# Shaping a minibinder against RimM

The starting design is a helical minibinder of 80 residues that lays its first and third helices against ribosome maturation factor RimM from an Ignavibacteriales bacterium.

Target sequence: MNDFYLIAKILSAGKDGFVKVRLVPGLNINLDSIKFLFVDFWEQKKAIELEESFNLKQSVFLKFKNFDDDRDISVFIGRNIFVSTNDFEKVVSDVFINQNLIGSKVYRGQDLLGTVTDYFETPANPVIEISEEGGTNFLIPYVDSVFEKIDAENKILILNSDFGIDDDED

Starting binder sequence: SPRNQRYMEVMVEVLTTVVRALEVVAVILQVDEETNEILRRIKETLAKLQEEKAKGENIRLFIRLAKEFLLLVREFQDRL

A model of the two together, with the target as the first chain:
Amino acid sequence: MNDFYLIAKILSAGKDGFVKVRLVPGLNINLDSIKFLFVDFWEQKKAIELEESFNLKQSVFLKFKNFDDDRDISVFIGRNIFVSTNDFEKVVSDVFINQNLIGSKVYRGQDLLGTVTDYFETPANPVIEISEEGGTNFLIPYVDSVFEKIDAENKILILNSDFGIDDDED
Amino acid sequence: SPRNQRYMEVMVEVLTTVVRALEVVAVILQVDEETNEILRRIKETLAKLQEEKAKGENIRLFIRLAKEFLLLVREFQDRL
Repeated sequence: MNDFYLIAKILSAGKDGFVKVRLVPGLNINLDSIKFLFVDFWEQKKAIELEESFNLKQSVFLKFKNFDDDRDISVFIGRNIFVSTNDFEKVVSDVFINQNLIGSKVYRGQDLLGTVTDYFETPANPVIEISEEGGTNFLIPYVDSVFEKIDAENKILILNSDFGIDDDED
Repeated sequence: SPRNQRYMEVMVEVLTTVVRALEVVAVILQVDEETNEILRRIKETLAKLQEEKAKGENIRLFIRLAKEFLLLVREFQDRL
């Protein structure tokens, strides 16, 4: 059985050890939760630790741990990148969650705070905007640590009870 | 308030990471001067957010600045 999925090809070296990659056509992924990628070296896939990644449009930018300058990364140019089967399922799920958030109901406890009306993509964590009918907008960084529950399939988001703002300006 | 301080801390951490990533992108893609000017405005807005976080006095101004930041990031990304 295949333990790997092809996800990208390394196109070019950038600055500070980053490389630009091209994703397999039709694939939208976020690698934030992935610790290791597999790069083909002739007849073997070599696990390389991923230090940092970010996405911008159709491009992905990667930094591999301990490959800090252009000399270090030149061996990667032109090579294919794979993820494990387990990591692929995780990566696909993350993309689905991020793209289906508009219209989600956002709660704190049992209190409905509002409905997601905008989704700001960034190279880091996204930020969602919610609004109540006739109310003001509120911005929520889409970071796991501020949510008690994320149920993107049912469009329900529950914030931690201690996260939010107080309008009483102390 | 402690809740407002935590909110601002999480937001600034995320937006700082955004600036770092955009700086890498701008270099790698060799973006034009107009796009670099948008990046400068993004960085100026982050500085204002850090000042408002330190003051801790006006959460609504902080939120308005955060939205300004995000709209500028969208504008930057649209030029790529």

The binder's first helix runs from the target's acidic tail, past Leu139 and Pro141, over the Thr122–Asn125 loop and onto a sheet bearing Phe18, Phe54 and Phe61. The third helix covers target Phe120 and pairs with nearby acidic residues.

Nothing here was measured in a lab: the structures are predicted, and each effect is judged from how a model rates the interface. Each step edits the baseline, the best design so far.

## The sheet and its neighbouring loop

Step 1. Binder Val24 rests on target Phe18 and Phe54, and binder Leu29 on Phe61. What does V24W/L29D do?

Result: Computed binding goes up, and this becomes the baseline. Trp24 keeps both aromatic partners and reaches target Asp16, while Asp29 trades its hydrophobic contact for a salt bridge with target Lys20. Either the larger surface or the charge pair could be responsible.

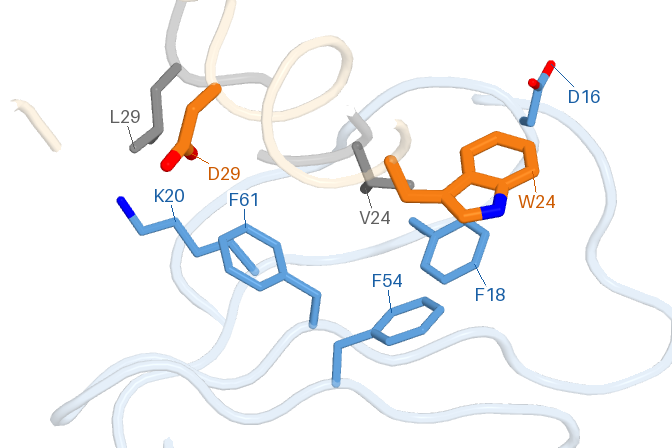
V24W/L29D beside target Asp16, Phe18, Lys20, Phe54 and Phe61, with old side chains gray, new ones orange and target residues blue. These views use one predicted model apiece and draw its polar contacts as dashes; the text follows the consensus of the predictions, so the two can differ.

Step 2. Binder Ala21 touches target Phe54 and Pro123, and binder Lys67 pairs with Glu129. How does A21R/K67R fare?

Result: Computed binding rises, and both edits join the baseline. Arg21 keeps alanine's contacts, adds a salt bridge to target Glu52 and hydrogen-bonds to the Pro123 backbone. Arg67 preserves the Glu129 pairing. Linking sheet and loop plausibly helps, though neither edit is tested alone.

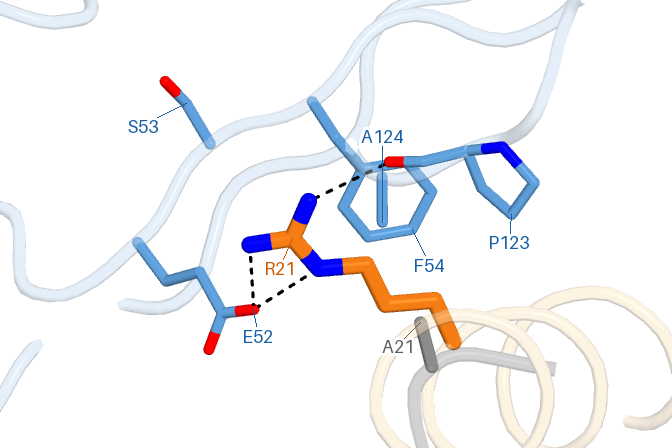
A21R with target Glu52, Phe54 and Pro123.

## The acidic tail and the central contacts

Step 3. Binder Arg3 pairs with target Asp166, bonds to the Ser161 backbone and lies against Phe163, but sits near the like-charged Arg108. Binder Arg21 links Glu52 and Pro123. What follows from R3T/R21K?

Result: Computed binding goes down, so the baseline stays. Thr3 touches only target Gly164 and Ile165, and binder Ser1 loses its bond to Asp166. Lys21 makes the same contacts as arginine, so the contacts cannot show whether it shares the blame.

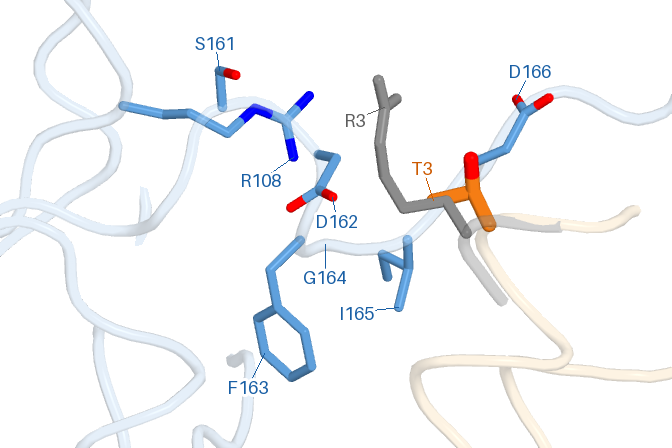
R3T with target Arg108, Ser161 and Phe163 through Asp166.

Step 4. Binder Leu71 leans on target Phe120, and binder Arg21 pairs with Glu52. How do the rings of R21Y/L71F compare?

Result: Computed binding falls, and both edits are dropped. Phe71 finds no new partner. Tyr21 hydrogen-bonds to target Glu52 but gives up the salt bridge and the Pro123 backbone bond, a possible cost. Binder Arg74 also loses its bond to the Tyr119 backbone.

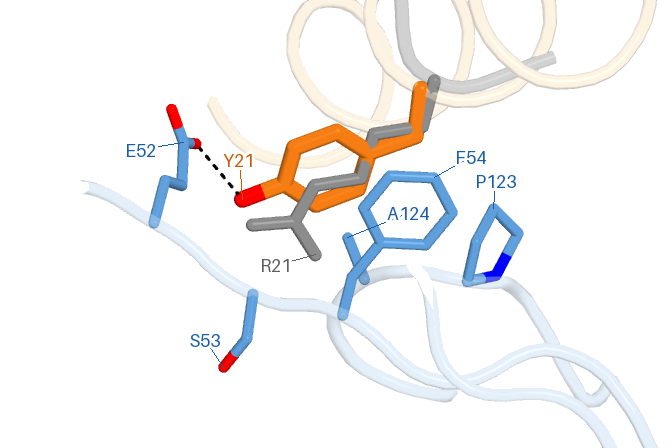
R21Y with target Glu52, Phe54, Pro123 and Ala124.

Step 5. Binder Arg3 pairs with target Asp166, and binder Asp78 with Lys57. What happens with R3Q/D78G?

Result: Computed binding holds level, and the baseline stands. Gln3 touches only target Gly164, and Gly78 hardly reaches Lys57. Both salt bridges vanish, suggesting that these pairs near the binder's ends contribute little.

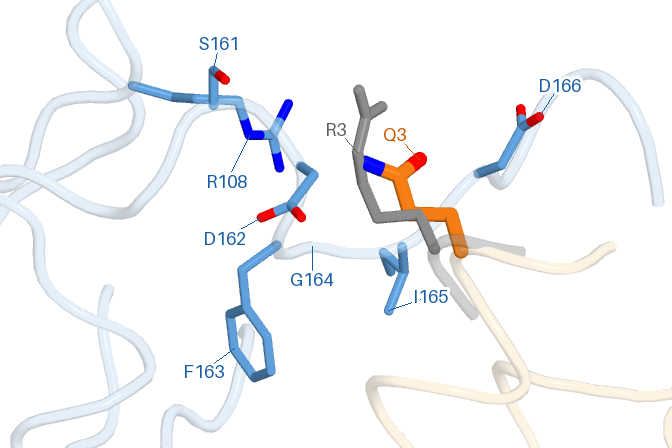
R3Q with target Arg108, Ser161, Gly164 and Asp166.

Step 6. Binder Tyr7 lies against target Leu139, Phe163 and Ile165 and bonds to the Leu139 backbone. Binder Arg21 holds Glu52 and Pro123. What does Y7L/R21M bring?

Result: Down goes computed binding, and the pair is discarded. Leu7 stays on target Phe163 and Ile165 but leaves Leu139. Met21 covers Phe54, Pro123 and Ala124 without arginine's polar bonds. Lost polar anchoring may explain the drop, though the edits cannot be separated.

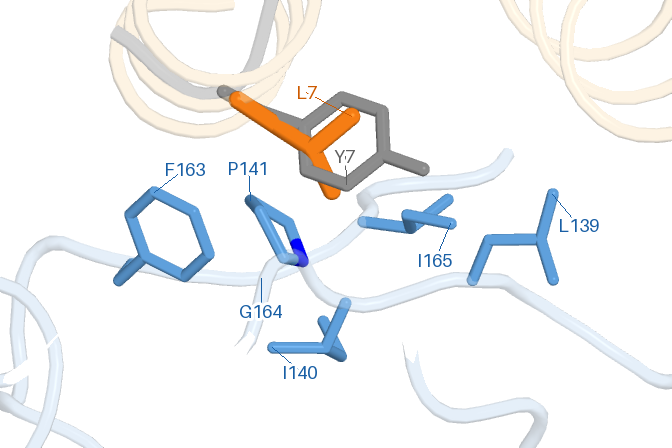
Y7L with target Leu139, Phe163 and Ile165.

Step 7. Binder Met11 spans target Val127, Leu139 and Pro141, while binder Arg20 pairs with Glu52. Where does M11I/R20Y lead?

Result: Computed binding declines, leaving the baseline in place. Ile11 reaches only target Pro141, and Tyr20 just grazes Phe18 and Glu52. The shorter, branched isoleucine may underfill this hydrophobic patch, and the lost salt bridge may matter too.

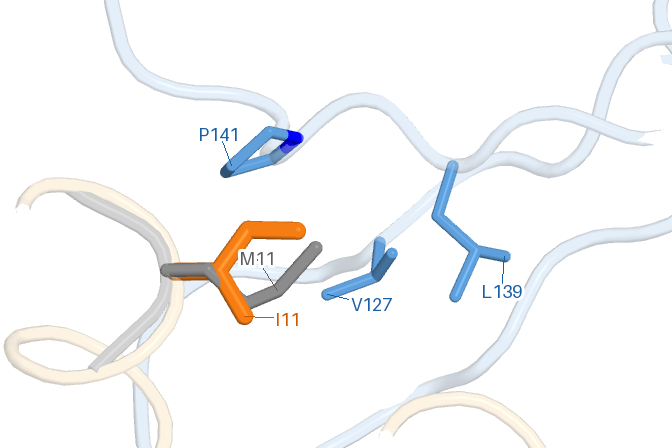
M11I with target Val127, Leu139 and Pro141.

Step 8. Binder Arg21 and Arg67 pair with target Glu52 and Glu129, respectively. What is the effect of R21E/R67Q?

Result: Computed binding goes down, and neither edit is kept. Glu21 retains only target Pro123, and binder Arg20 also loses its bridge to Glu52. Gln67 holds Glu129 through a hydrogen bond. Putting an acid beside Glu52 probably causes repulsion, though the charge lost at 67 could contribute.

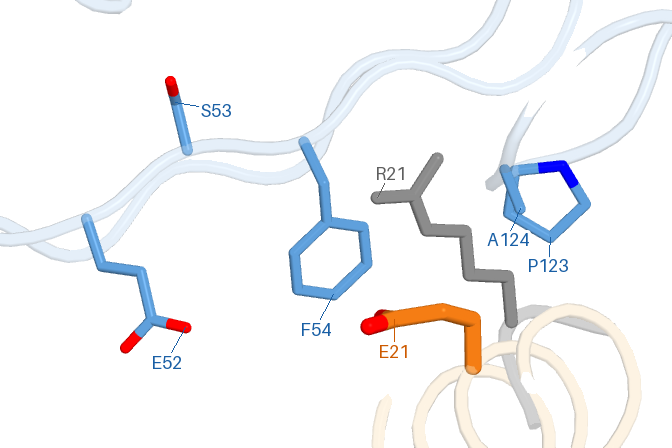
R21E with target Glu52, Phe54 and Pro123.

Step 9. Binder Tyr7 bonds to the backbone of target Leu139, and binder Arg67 pairs with Glu129. How does Y7R/R67K turn out?

Result: Computed binding is about the same, so the baseline remains. Arg7 loses the backbone bond but still lies on target Phe163 and Ile165. Lys67 keeps the salt bridge and touches Phe120. Tyrosine's bond thus appears dispensable, and either basic residue seems to serve at 67.

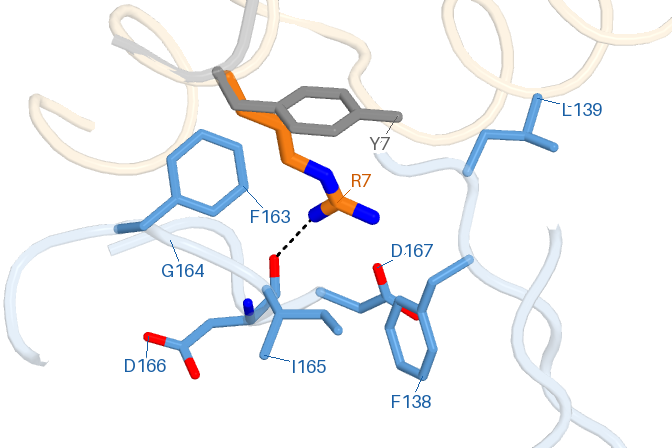
Y7R with target Leu139, Phe163 and Ile165.

Step 10. Binder Arg3 and Asn4 both engage target Asp166, the latter through its backbone. What comes of R3W/N4V?

Result: Computed binding barely moves, and the edits are set aside. Trp3 lies along target Gly164 through Asp166, while Val4 has no lasting partner. The tail seems to accept surface contact in place of polar bonds.

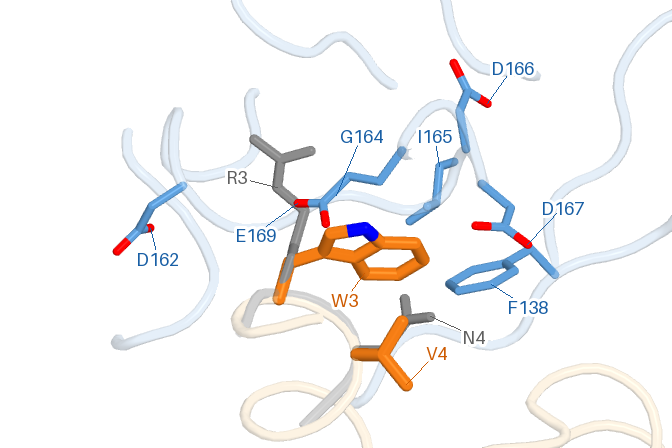
R3W/N4V with target Gly164, Ile165 and Asp166.

## Along the first helix and the interface rim

Step 11. Binder Val18 sits on target Thr122 and Pro123. In the current baseline, binder Trp24 rests only on Phe18. What does V18T/W24V do?

Result: Computed binding goes up, making this the baseline. Thr18 keeps valine's contacts and adds a hydrogen bond to target Thr122. Val24 nestles among Lys15, Phe18 and Phe54, and binder Val27 gains Lys15. The smaller side chain may seat the helix better, or the new bond may help. Since tryptophan can be undone, step 1 is poor evidence in its favor.

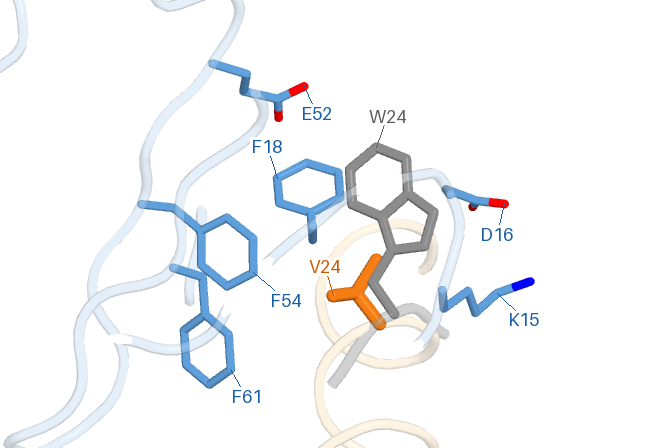
W24V with target Lys15, Phe18 and Phe54.

Step 12. Binder Arg3 and Asn4 still hold target Asp166. What happens when R3D/N4K rearranges the charges?

Result: Computed binding shows no real change, and the baseline stays. Asp3 only brushes target Asp162 and Gly164, while Lys4 pairs with Asp168. The acidic tail may simply offer alternative partners.

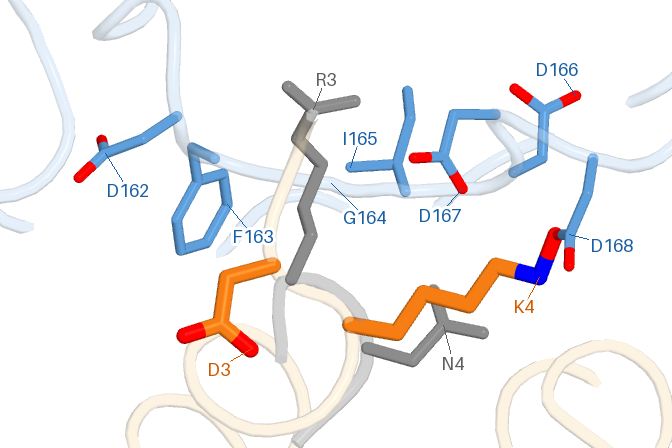
R3D/N4K with target Asp162, Gly164, Asp166 and Asp168.

Step 13. Binder Arg74 pairs with target Asp118, bonds to the Tyr119 backbone and covers Phe120. Binder Leu80 touches Leu56. How does R74Q/L80T fare?

Result: Computed binding stays level, and the edits are not adopted. Gln74 makes no persistent contact, Thr80 scarcely meets target Leu56, and binder Thr18 loses its hydrogen bond. The contacts do not explain why these losses cost so little.

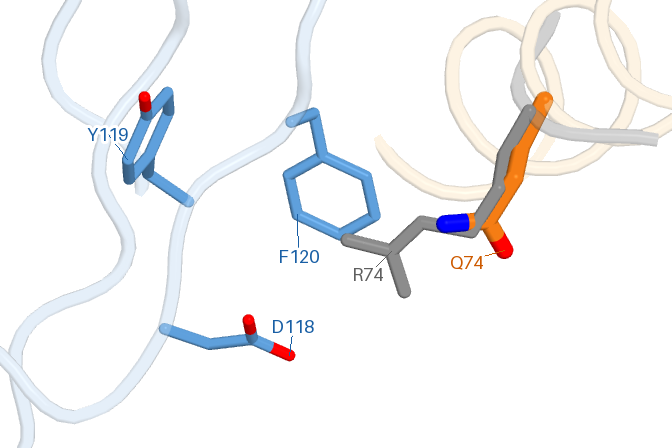
R74Q with target Asp118, Tyr119 and Phe120.

Step 14. Binder Ile28 sits among target Ala13, Phe18, Lys20 and Phe61, while binder Glu57 skims Glu169. What does I28L/E57Q change?

Result: Computed binding is essentially unchanged, as is the baseline. Leu28 keeps those neighbours and adds target Gly14 and Val19, while Gln57 only skims Asp170. Either hydrophobic isomer apparently fills the site.

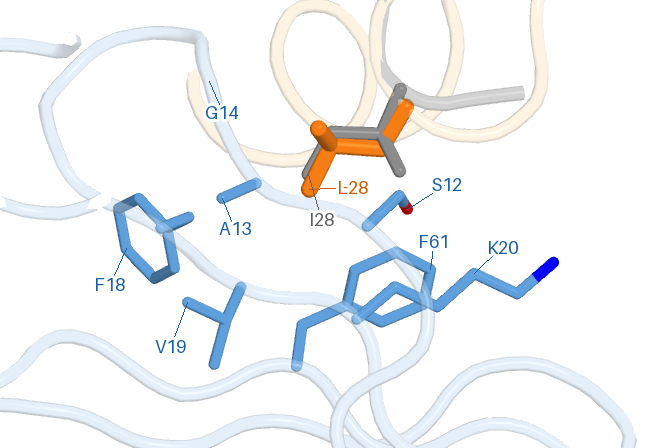
I28L with target Ala13, Gly14, Phe18, Val19, Lys20 and Phe61.

Step 15. Binder Arg3 pairs with target Asp166, and binder Asp29 with Lys20. What follows from R3H/D29E?

Result: Computed binding holds steady, so nothing carries forward. His3 hydrogen-bonds to target Asp166, and Glu29 preserves the Lys20 bridge. Either acid seems suitable at 29.

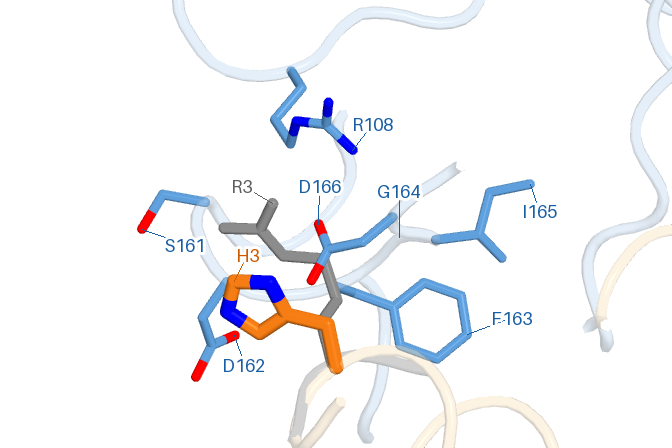
R3H with target Arg108, Ser161, Phe163 and Asp166.

Step 16. Binder Thr18 hydrogen-bonds to target Thr122, and binder Glu57 lies at the fringe near Glu169. What about T18V/E57K?

Result: Computed binding neither rises nor falls appreciably, and the baseline is retained. Val18 still touches target Thr122 and Pro123, and Lys57 hardly contacts Asp170. The hydrogen bond looks optional, which hints that the return to Val24 matters in step 11, though no step isolates it.

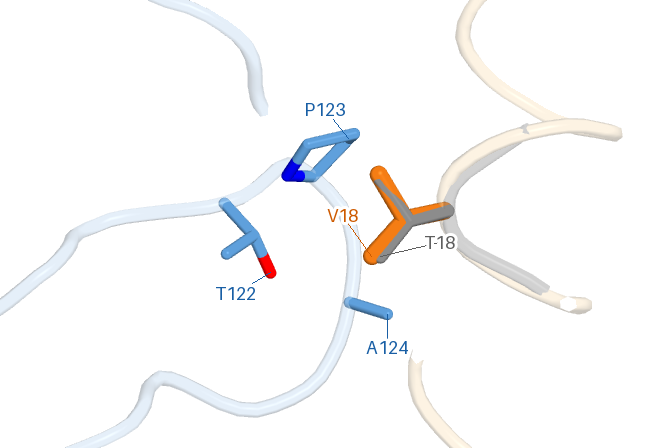
T18V with target Thr122, Pro123 and Ala124.

## What this target wants

The best design is the one from step 11, which differs from the start by V18T/A21R/L29D/K67R. Its computed binding is far above the starting design's, and its interface is predicted with confidence.

Final binder sequence: SPRNQRYMEVMVEVLTTTVRRLEVVAVIDQVDEETNEILRRIKETLAKLQEEKAKGENIRLFIRLAREFLLLVREFQDRL

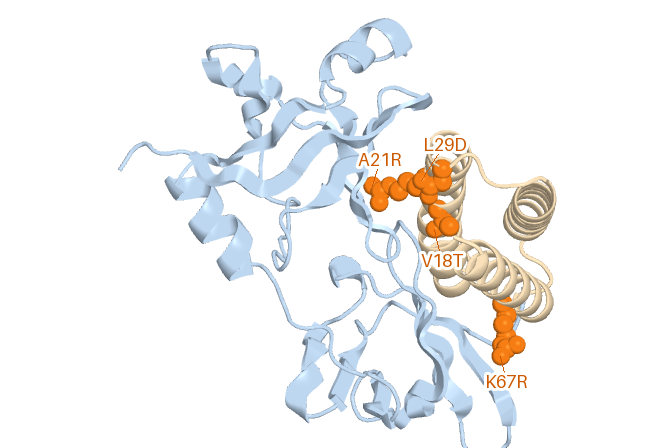
The final complex, with the target pale blue, the binder pale orange and side chains that differ from the start as orange spheres.

Because the edits come in pairs, individual preferences are inferences. The predictions favor arginine at binder position 21, reaching target Glu52 and the Pro123 backbone. Every tested replacement, even lysine, belongs to a pair that lowers computed binding. They also favor a basic residue at 67 facing target Glu129 and an acid at 29 facing Lys20.

For hydrophobic contact, the predictions favor compact valine at binder position 24, isoleucine or leucine at 28, and valine or threonine at 18. Binder Met11 is best kept on target Val127, Leu139 and Pro141, with Arg20 beside Glu52. Binder Val10, Val25, Ile63 and Leu70 also line the modelled interface but are untested.

The predictions argue against an acidic or uncharged residue at binder position 21, and against combining a shorter side chain at 11 with the loss of Arg20. Positions 4, 57, 74, 78 and 80 appear tolerant, as does 3 in most pairings, so their contacts deserve lower priority.